# Shaping a minibinder for a DUF1971 domain

The target, a DUF1971 domain-containing protein from Acidimicrobiales: MDDGTRHGDLPDGLERARTTDEFTASTVPAGLLRTHRIATGVWGRLRVRAGRLRFVWEGDDAPPPVDLGPGDSLVVPPDRPHRVEPDTDVRFVIEFHRPPDPT

The starting design, an 85-residue helical minibinder: QEELEEEERRFIRRLYRRLYRGLRRRYRRNKEKFKTLEDFRKAYDEVVDEEMRKNPDKRQEIFFYAYVENLFEKIVERILKEDAQ

The predicted pose of the binder on its target:
Amino acid sequence: MDDGTRHGDLPDGLERARTTDEFTASTVPAGLLRTHRIATGVWGRLRVRAGRLRFVWEGDDAPPPVDLGPGDSLVVPPDRPHRVEPDTDVRFVIEFHRPPDPT
Amino acid sequence: QEELEEEERRFIRRLYRRLYRGLRRRYRRNKEKFKTLEDFRKAYDEVVDEEMRKNPDKRQEIFFYAYVENLFEKIVERILKEDAQ
């Protein structure tokens, strides 16, 4: 059910290229827990399916952290530094979106 | 902590080399099919899938790093520079 809060909007015209396998606290890659950024031209949408996760923007003038619960999602623009702080019960995925092939 | 970060960097470098070789092979076999950046991206997705199948224990890390660390841009730039000499 998509009743959760949606933080941010994807630009019009993107396609969902790929979605990760589901992460749990024990399977999340270490790189997600440290400062990282999504590649240029690629937009992410993090979706929490169960449990809770704190999303932390980093860098100068970063917005406050966002607490996400089941059904919530958050849009991650390319090149924006961030990290996540999952709770022990979390299950979540990341969608990667990019412009469609023009040809 | 520093040892873990160094292992992560080493993993990413090894992943870069493997993805580079896979994409370069596809490009060299069929250069006329690579007209736009999206043509490279499609082939890159296939190379990433191959790596995930070959290394199931690292499937999630391969997928994550392949689309977060700008490896694609670096690989394409290298391939095109090498082709131009």

The target site combines an aromatic and hydrophobic surface (Phe23, Pro29, Leu32, His36, Phe96) with charged residues, including Arg18, Asp21, Arg34 and Arg98. The binder meets it mainly with helices 2 and 3 and the loop that follows. Every structure and outcome here is a model's prediction, untested by experiment.

Each round makes substitutions in the incumbent, the best design so far, and is judged against it.

## Helix 3 and its flanks

Problem 1. Binder Asp45 forms a salt bridge with target Arg98, binder Phe63 lies against target Arg18, Thr19, Thr20 and Phe96, and binder Asn70 touches target Ala39 and hydrogen-bonds to the Thr40 backbone. What do D45A, F63Y and N70Q do together?

Solution. Predicted binding is weaker, and no reliable pose emerges. Alanine cannot keep the salt bridge, but any of the three substitutions could be responsible.

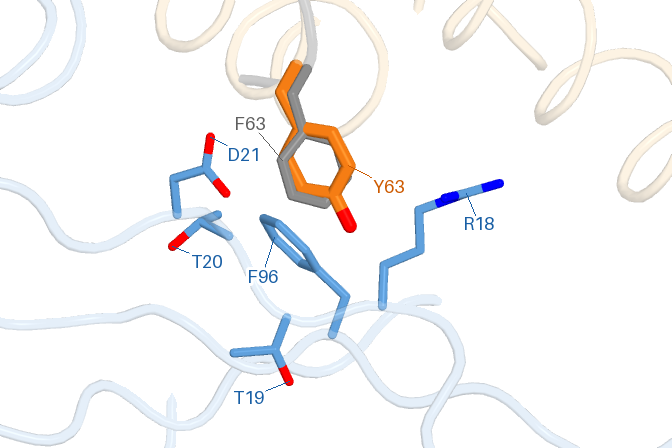
F63Y near target Arg18, Thr20 and Phe96, with the old side chain gray, the new one orange and target residues blue. Dashes in these pictures mark polar contacts in a single prediction; the discussion ignores those that don't recur across predictions.

Problem 2. On binder helix 2, Glu38 rests on target Asp101 and Pro102, and Arg41 on target Arg98. How do the charge-preserving E38D and R41K fare?

Solution. The variant is a poorer predicted binder, with an uncertain placement. Both side chains shorten, so reach or shape may matter beyond charge.

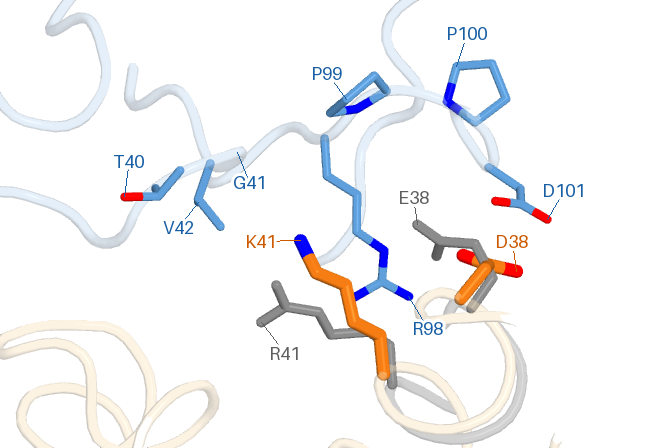
R41K and E38D near target Arg98 and Asp101.

Problem 3. Binder Glu38 meets target Asp101 and Pro102, while Phe64, on binder helix 3, nestles against target Pro29, Gly31, Leu32 and His36. What follows from E38I with F64Q?

Solution. Computed binding goes down, and the complex cannot be modelled with confidence. A polar amide probably suits this largely nonpolar patch less than a ring does, though E38I may contribute.

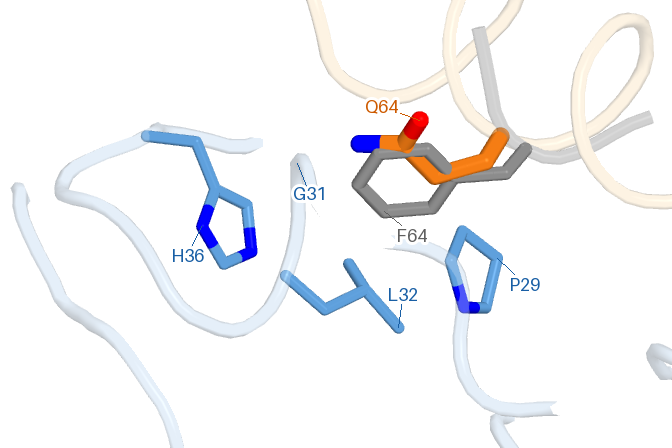
F64Q beside target Pro29, Gly31, Leu32 and His36.

Problem 4. Glu8, on binder helix 1, pairs with target Arg34, and binder loop residue Val68 touches target His36 and Phe96. What about E8K with V68L?

Solution. This is expected to be a weaker binder, again without a trustworthy pose. Lysine could repel target Arg34, or leucine could crowd its neighbours. The starting design remains the incumbent.

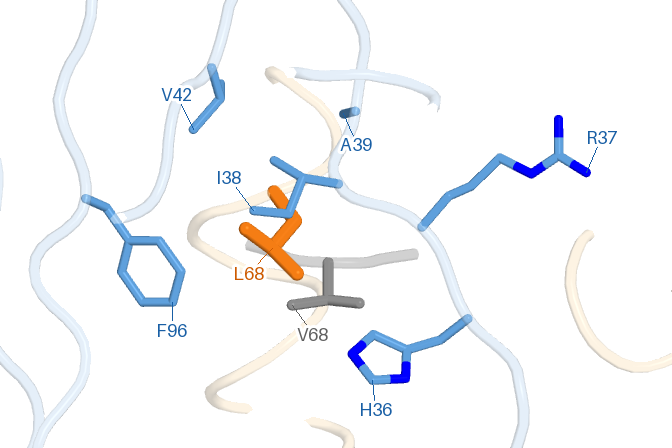
V68L near target His36, Arg37 and Phe96.

## Around target Arg18, Asp21 and Arg98

Problem 5. Binder Asp45 pairs with target Arg98, binder Gln60 touches target Phe23 and bonds to the Glu22 backbone, and binder Phe63 covers target Arg18 through Thr20 and Phe96. Where do D45E, Q60N and F63L lead?

Solution. Predicted binding is much stronger, and all three substitutions enter the incumbent. Binder Glu45 keeps the salt bridge, Asn60 hydrogen-bonds to the backbones of both target Asp21 and Glu22, and Leu63 rests on target Arg18 and Thr20. Binder Glu61 now reaches target Pro29, and binder Tyr67 gains target Val42 while losing a hydrogen bond to Arg18. The smaller side chains may let helix 3 seat better, but no single substitution can be credited.

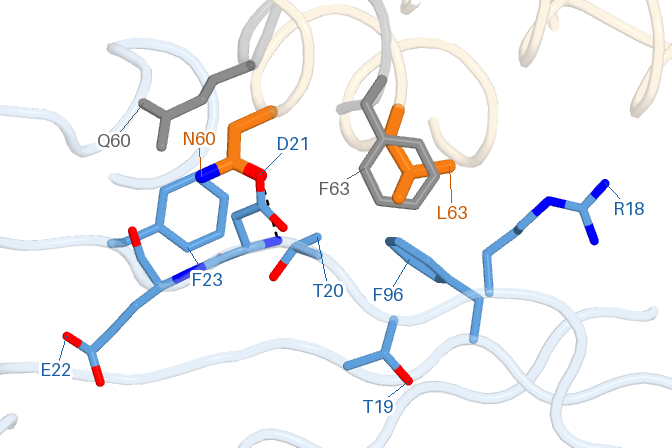
Q60N and F63L beside target Arg18, Thr20, Asp21, Glu22 and Phe23.

Problem 6. Binder Glu45 pairs with target Arg98, binder Asn60 holds the target's Asp21–Phe23 loop, and binder Asn70 touches target Ala39 and bonds to Thr40. What happens with E45F, N60Q and N70E?

Solution. Computed binding drops sharply. Binder Gln60 still bonds to target Asp21, but Phe45 and Glu70 find no lasting partners. Losing two polar anchors is the likely cost.

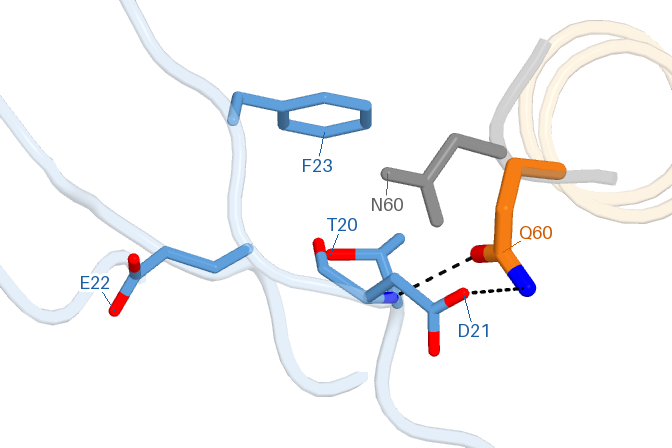
N60Q beside target Thr20, Asp21, Glu22 and Phe23.

Problem 7. Binder Glu45 faces target Arg98, and binder Tyr67 lies across target Arg18, Val42 and Phe96. How does E45R with Y67L compare?

Solution. It is a far poorer predicted binder, with no dependable pose. Arginine facing arginine should repel, and leucine offers less surface than tyrosine; either could matter.

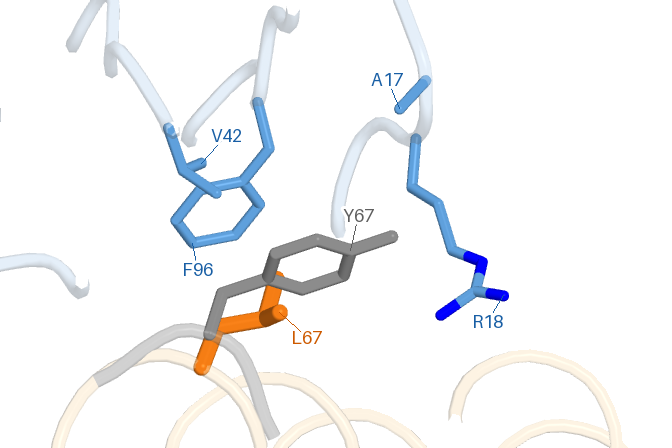
Y67L near target Arg18, Val42 and Phe96.

Problem 8. Binder Glu8 contacts target Ala30, Gly31 and Arg34, binder Glu45 pairs with target Arg98, and binder Asn60 bonds to the target's Asp21 loop. What comes of E8W, E45D and N60H?

Solution. Predicted binding is much weaker, and the binder's position is unresolved. Aspartate at 45 reached target Arg98 in the starting design, so suspicion leans toward the two new rings, one of which removes a salt bridge.

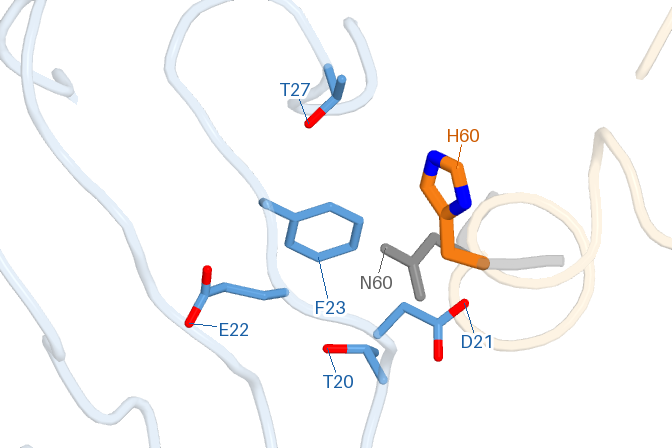
N60H near target Asp21, Glu22 and Phe23.

## Helix 3 packing and the surrounding charges

Problem 9. On binder helix 3, Glu61 touches target Pro29; Phe64 meets target Pro29, Gly31, Leu32, His36 and Ile94; and Tyr67 covers target Arg18, Val42 and Phe96. What do E61Q, F64I and Y67L bring?

Solution. The design is expected to be a much weaker binder. Binder Gln61 only grazes target Pro29, Ile64 shifts to target Phe23, Leu32 and Phe96, and Leu67 loses target Arg18 and Val42. Binder Asn70 also releases target Ala39 and Thr40. The branched side chains apparently cannot replace the broad rings.

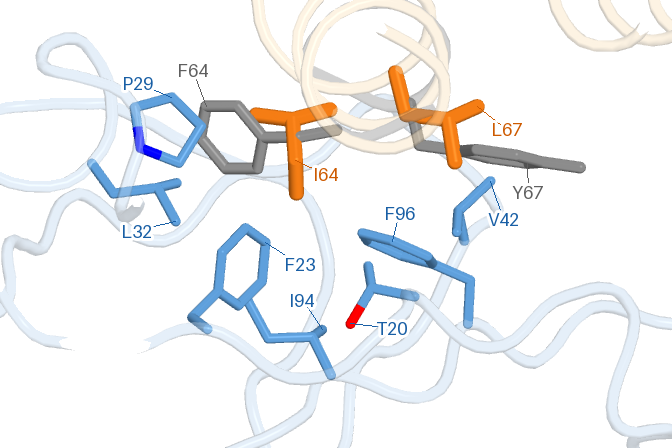
F64I and Y67L among target Phe23, Leu32, Val42 and Phe96.

Problem 10. Binder Glu8 contacts target Ala30, Gly31 and Arg34, binder Glu38 touches target Pro102, and binder Arg41 leans on target Arg98. How do E8Q, E38N and R41E play out?

Solution. Computed binding goes down. Binder Glu41 gains a salt bridge to target Arg98 and Asn38 a hydrogen bond to target Asp101, but Gln8 keeps only target Ala30. The lost links to Arg34 and Gly31 may outweigh the new ones.

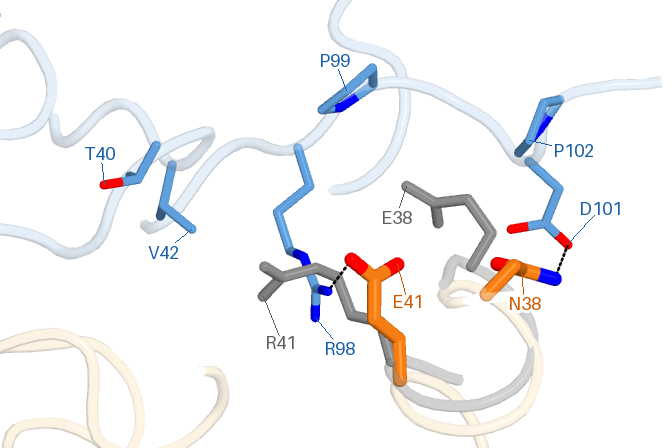
E38N and R41E near target Arg98, Asp101 and Pro102.

Problem 11. Binder Asn60 bonds to the backbones of target Asp21 and Glu22 and touches Phe23. What does N60E do alone?

Solution. Predicted binding is far weaker. Binder Glu60 still touches target Asp21 and Phe23, but loses both hydrogen bonds and sets its negative charge beside Asp21. Repulsion and the missing bonds probably explain the fall, which a new salt bridge from binder Glu5 to target Arg34 does not offset.

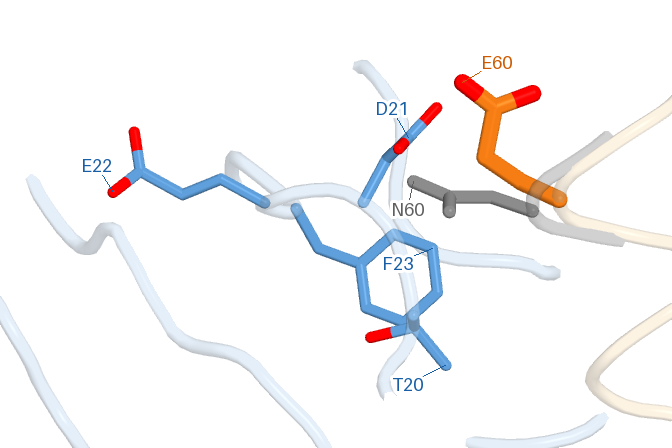
N60E beside target Asp21, Glu22 and Phe23.

## Helix 2 and the target's tail

Problem 12. Binder Glu45 and Asp49 pair with target Arg98 and Arg18 respectively, while Glu73, on binder helix 4, just brushes target Thr40. What results from E45K, D49A and E73N?

Solution. The result is a much poorer predicted binder that cannot be placed reliably. Helix 2 plausibly needs its acids opposite these arginines, although the substitutions are not separated.

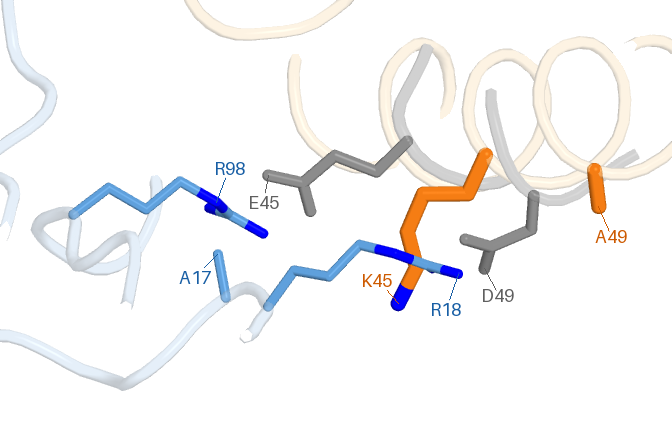
E45K and D49A near target Arg18 and Arg98.

Problem 13. Asp39, on binder helix 2, has no consistent target partner. Does D39W change anything?

Solution. Computed binding goes up, and Trp39 joins the incumbent. The tryptophan settles on target Pro102, and binder Lys42 now meets target Asp101 and Pro102. Aromatic rings pack well against proline, which likely outweighs binder Glu45 nearing the like-charged target Asp101 and the loss of one hydrogen bond from binder Asn70.

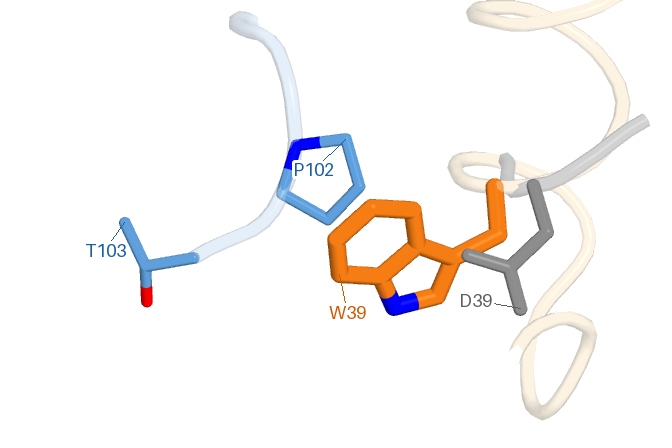
D39W beside target Pro102 and Thr103.

## Along helix 3

Problem 14. Binder Glu8 bonds to the target's Gly31 backbone and pairs with Arg34, while binder Tyr67 spans target Arg18, Val42 and Phe96. What is the effect of E8Q with Y67M?

Solution. A far weaker binder is expected. Binder Gln8 keeps the hydrogen bond but loses the salt bridge, and Met67 packs only against target Phe96. Both losses may count.

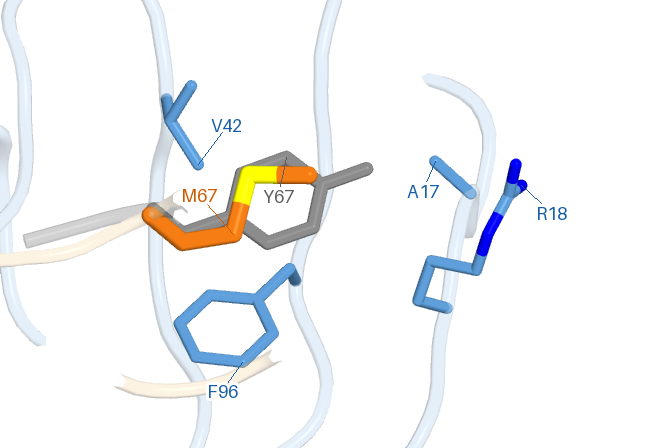
Y67M near target Arg18, Val42 and Phe96.

Problem 15. Besides covering those three target residues, binder Tyr67 shares a main-chain hydrogen bond with target Ala39. What does Y67L do by itself?

Solution. Computed binding falls steeply. Binder Leu67 retains the main-chain bond and target Phe96, but reaches neither Arg18 nor Val42. With this substitution isolated, the likely lesson is that tyrosine's long, flat ring bridges a surface that leucine cannot, and that methionine also left uncovered.

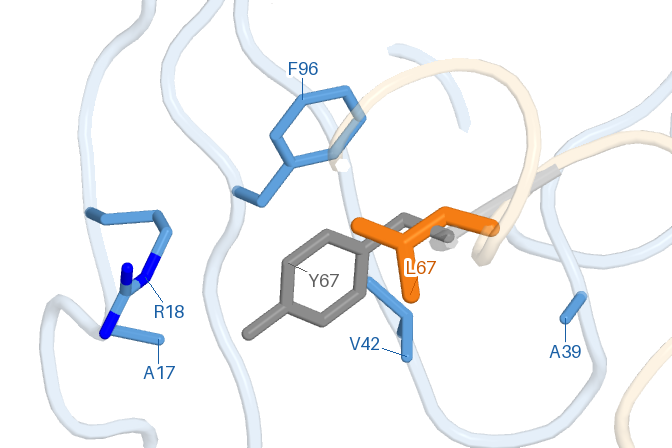
Y67L among target Arg18, Ala39, Val42 and Phe96.

Problem 16. Binder Asn60 now bonds to the target's Asp21 backbone and touches Asp21 and Phe23, while Arg78, on binder helix 4, makes no regular contact. How do N60R and R78Q fare?

Solution. Predicted binding is stronger, and both substitutions are kept. Binder Arg60 lies along target Asp21, Phe23 and Thr27 and bonds to the Glu22 backbone. Binder Glu45 adds a salt bridge to target Arg18, and binder Glu69 bonds to the target's Arg37 backbone. A long, positive side chain plausibly suits this acidic loop, though Gln78, still without a partner, could help indirectly.

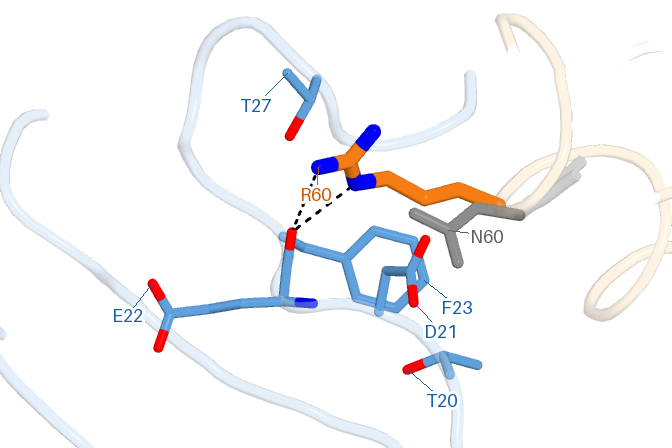
N60R beside target Asp21, Glu22, Phe23 and Thr27.

## What the target wants

The best design overall carries D39W, D45E, Q60R, F63L and R78Q: QEELEEEERRFIRRLYRRLYRGLRRRYRRNKEKFKTLEWFRKAYEEVVDEEMRKNPDKRREILFYAYVENLFEKIVEQILKEDAQ

Its interface is confidently modelled, and its predicted binding is much stronger than the starting design's.

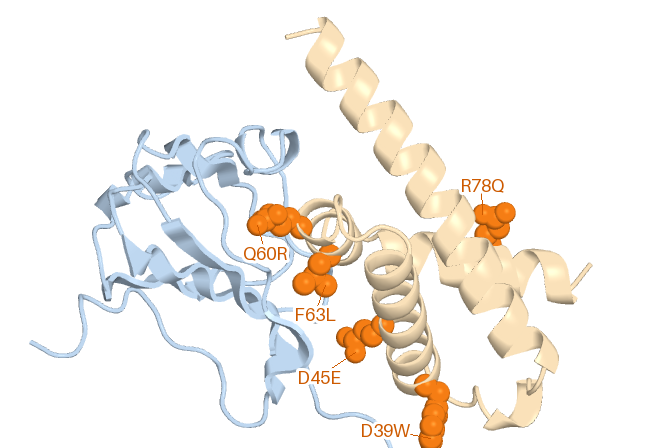
The final complex, with the target pale blue, the binder pale orange and side chains that differ from the start as orange spheres.

The predictions favor aromatic rings at binder positions 67, across target Arg18, Val42 and Phe96, and 39, on target Pro102. With less direct evidence, they favor Phe64 against target Pro29 and Leu32, the smaller Leu63, and Asn70 bonding to target Thr40.

They also favor acids at binder positions 8, 45 and 49, facing target Arg34, Arg98 and Arg18. Binder position 60 does best with a hydrogen-bond donor, arginine or asparagine, against the target's acidic Asp21 loop.

The clearest things to avoid are glutamate at binder position 60 and leucine at 67. Removing or reversing the charges that face the target's arginines at 8, 45 or 49 also accompanies weaker predicted binding, though always alongside other substitutions.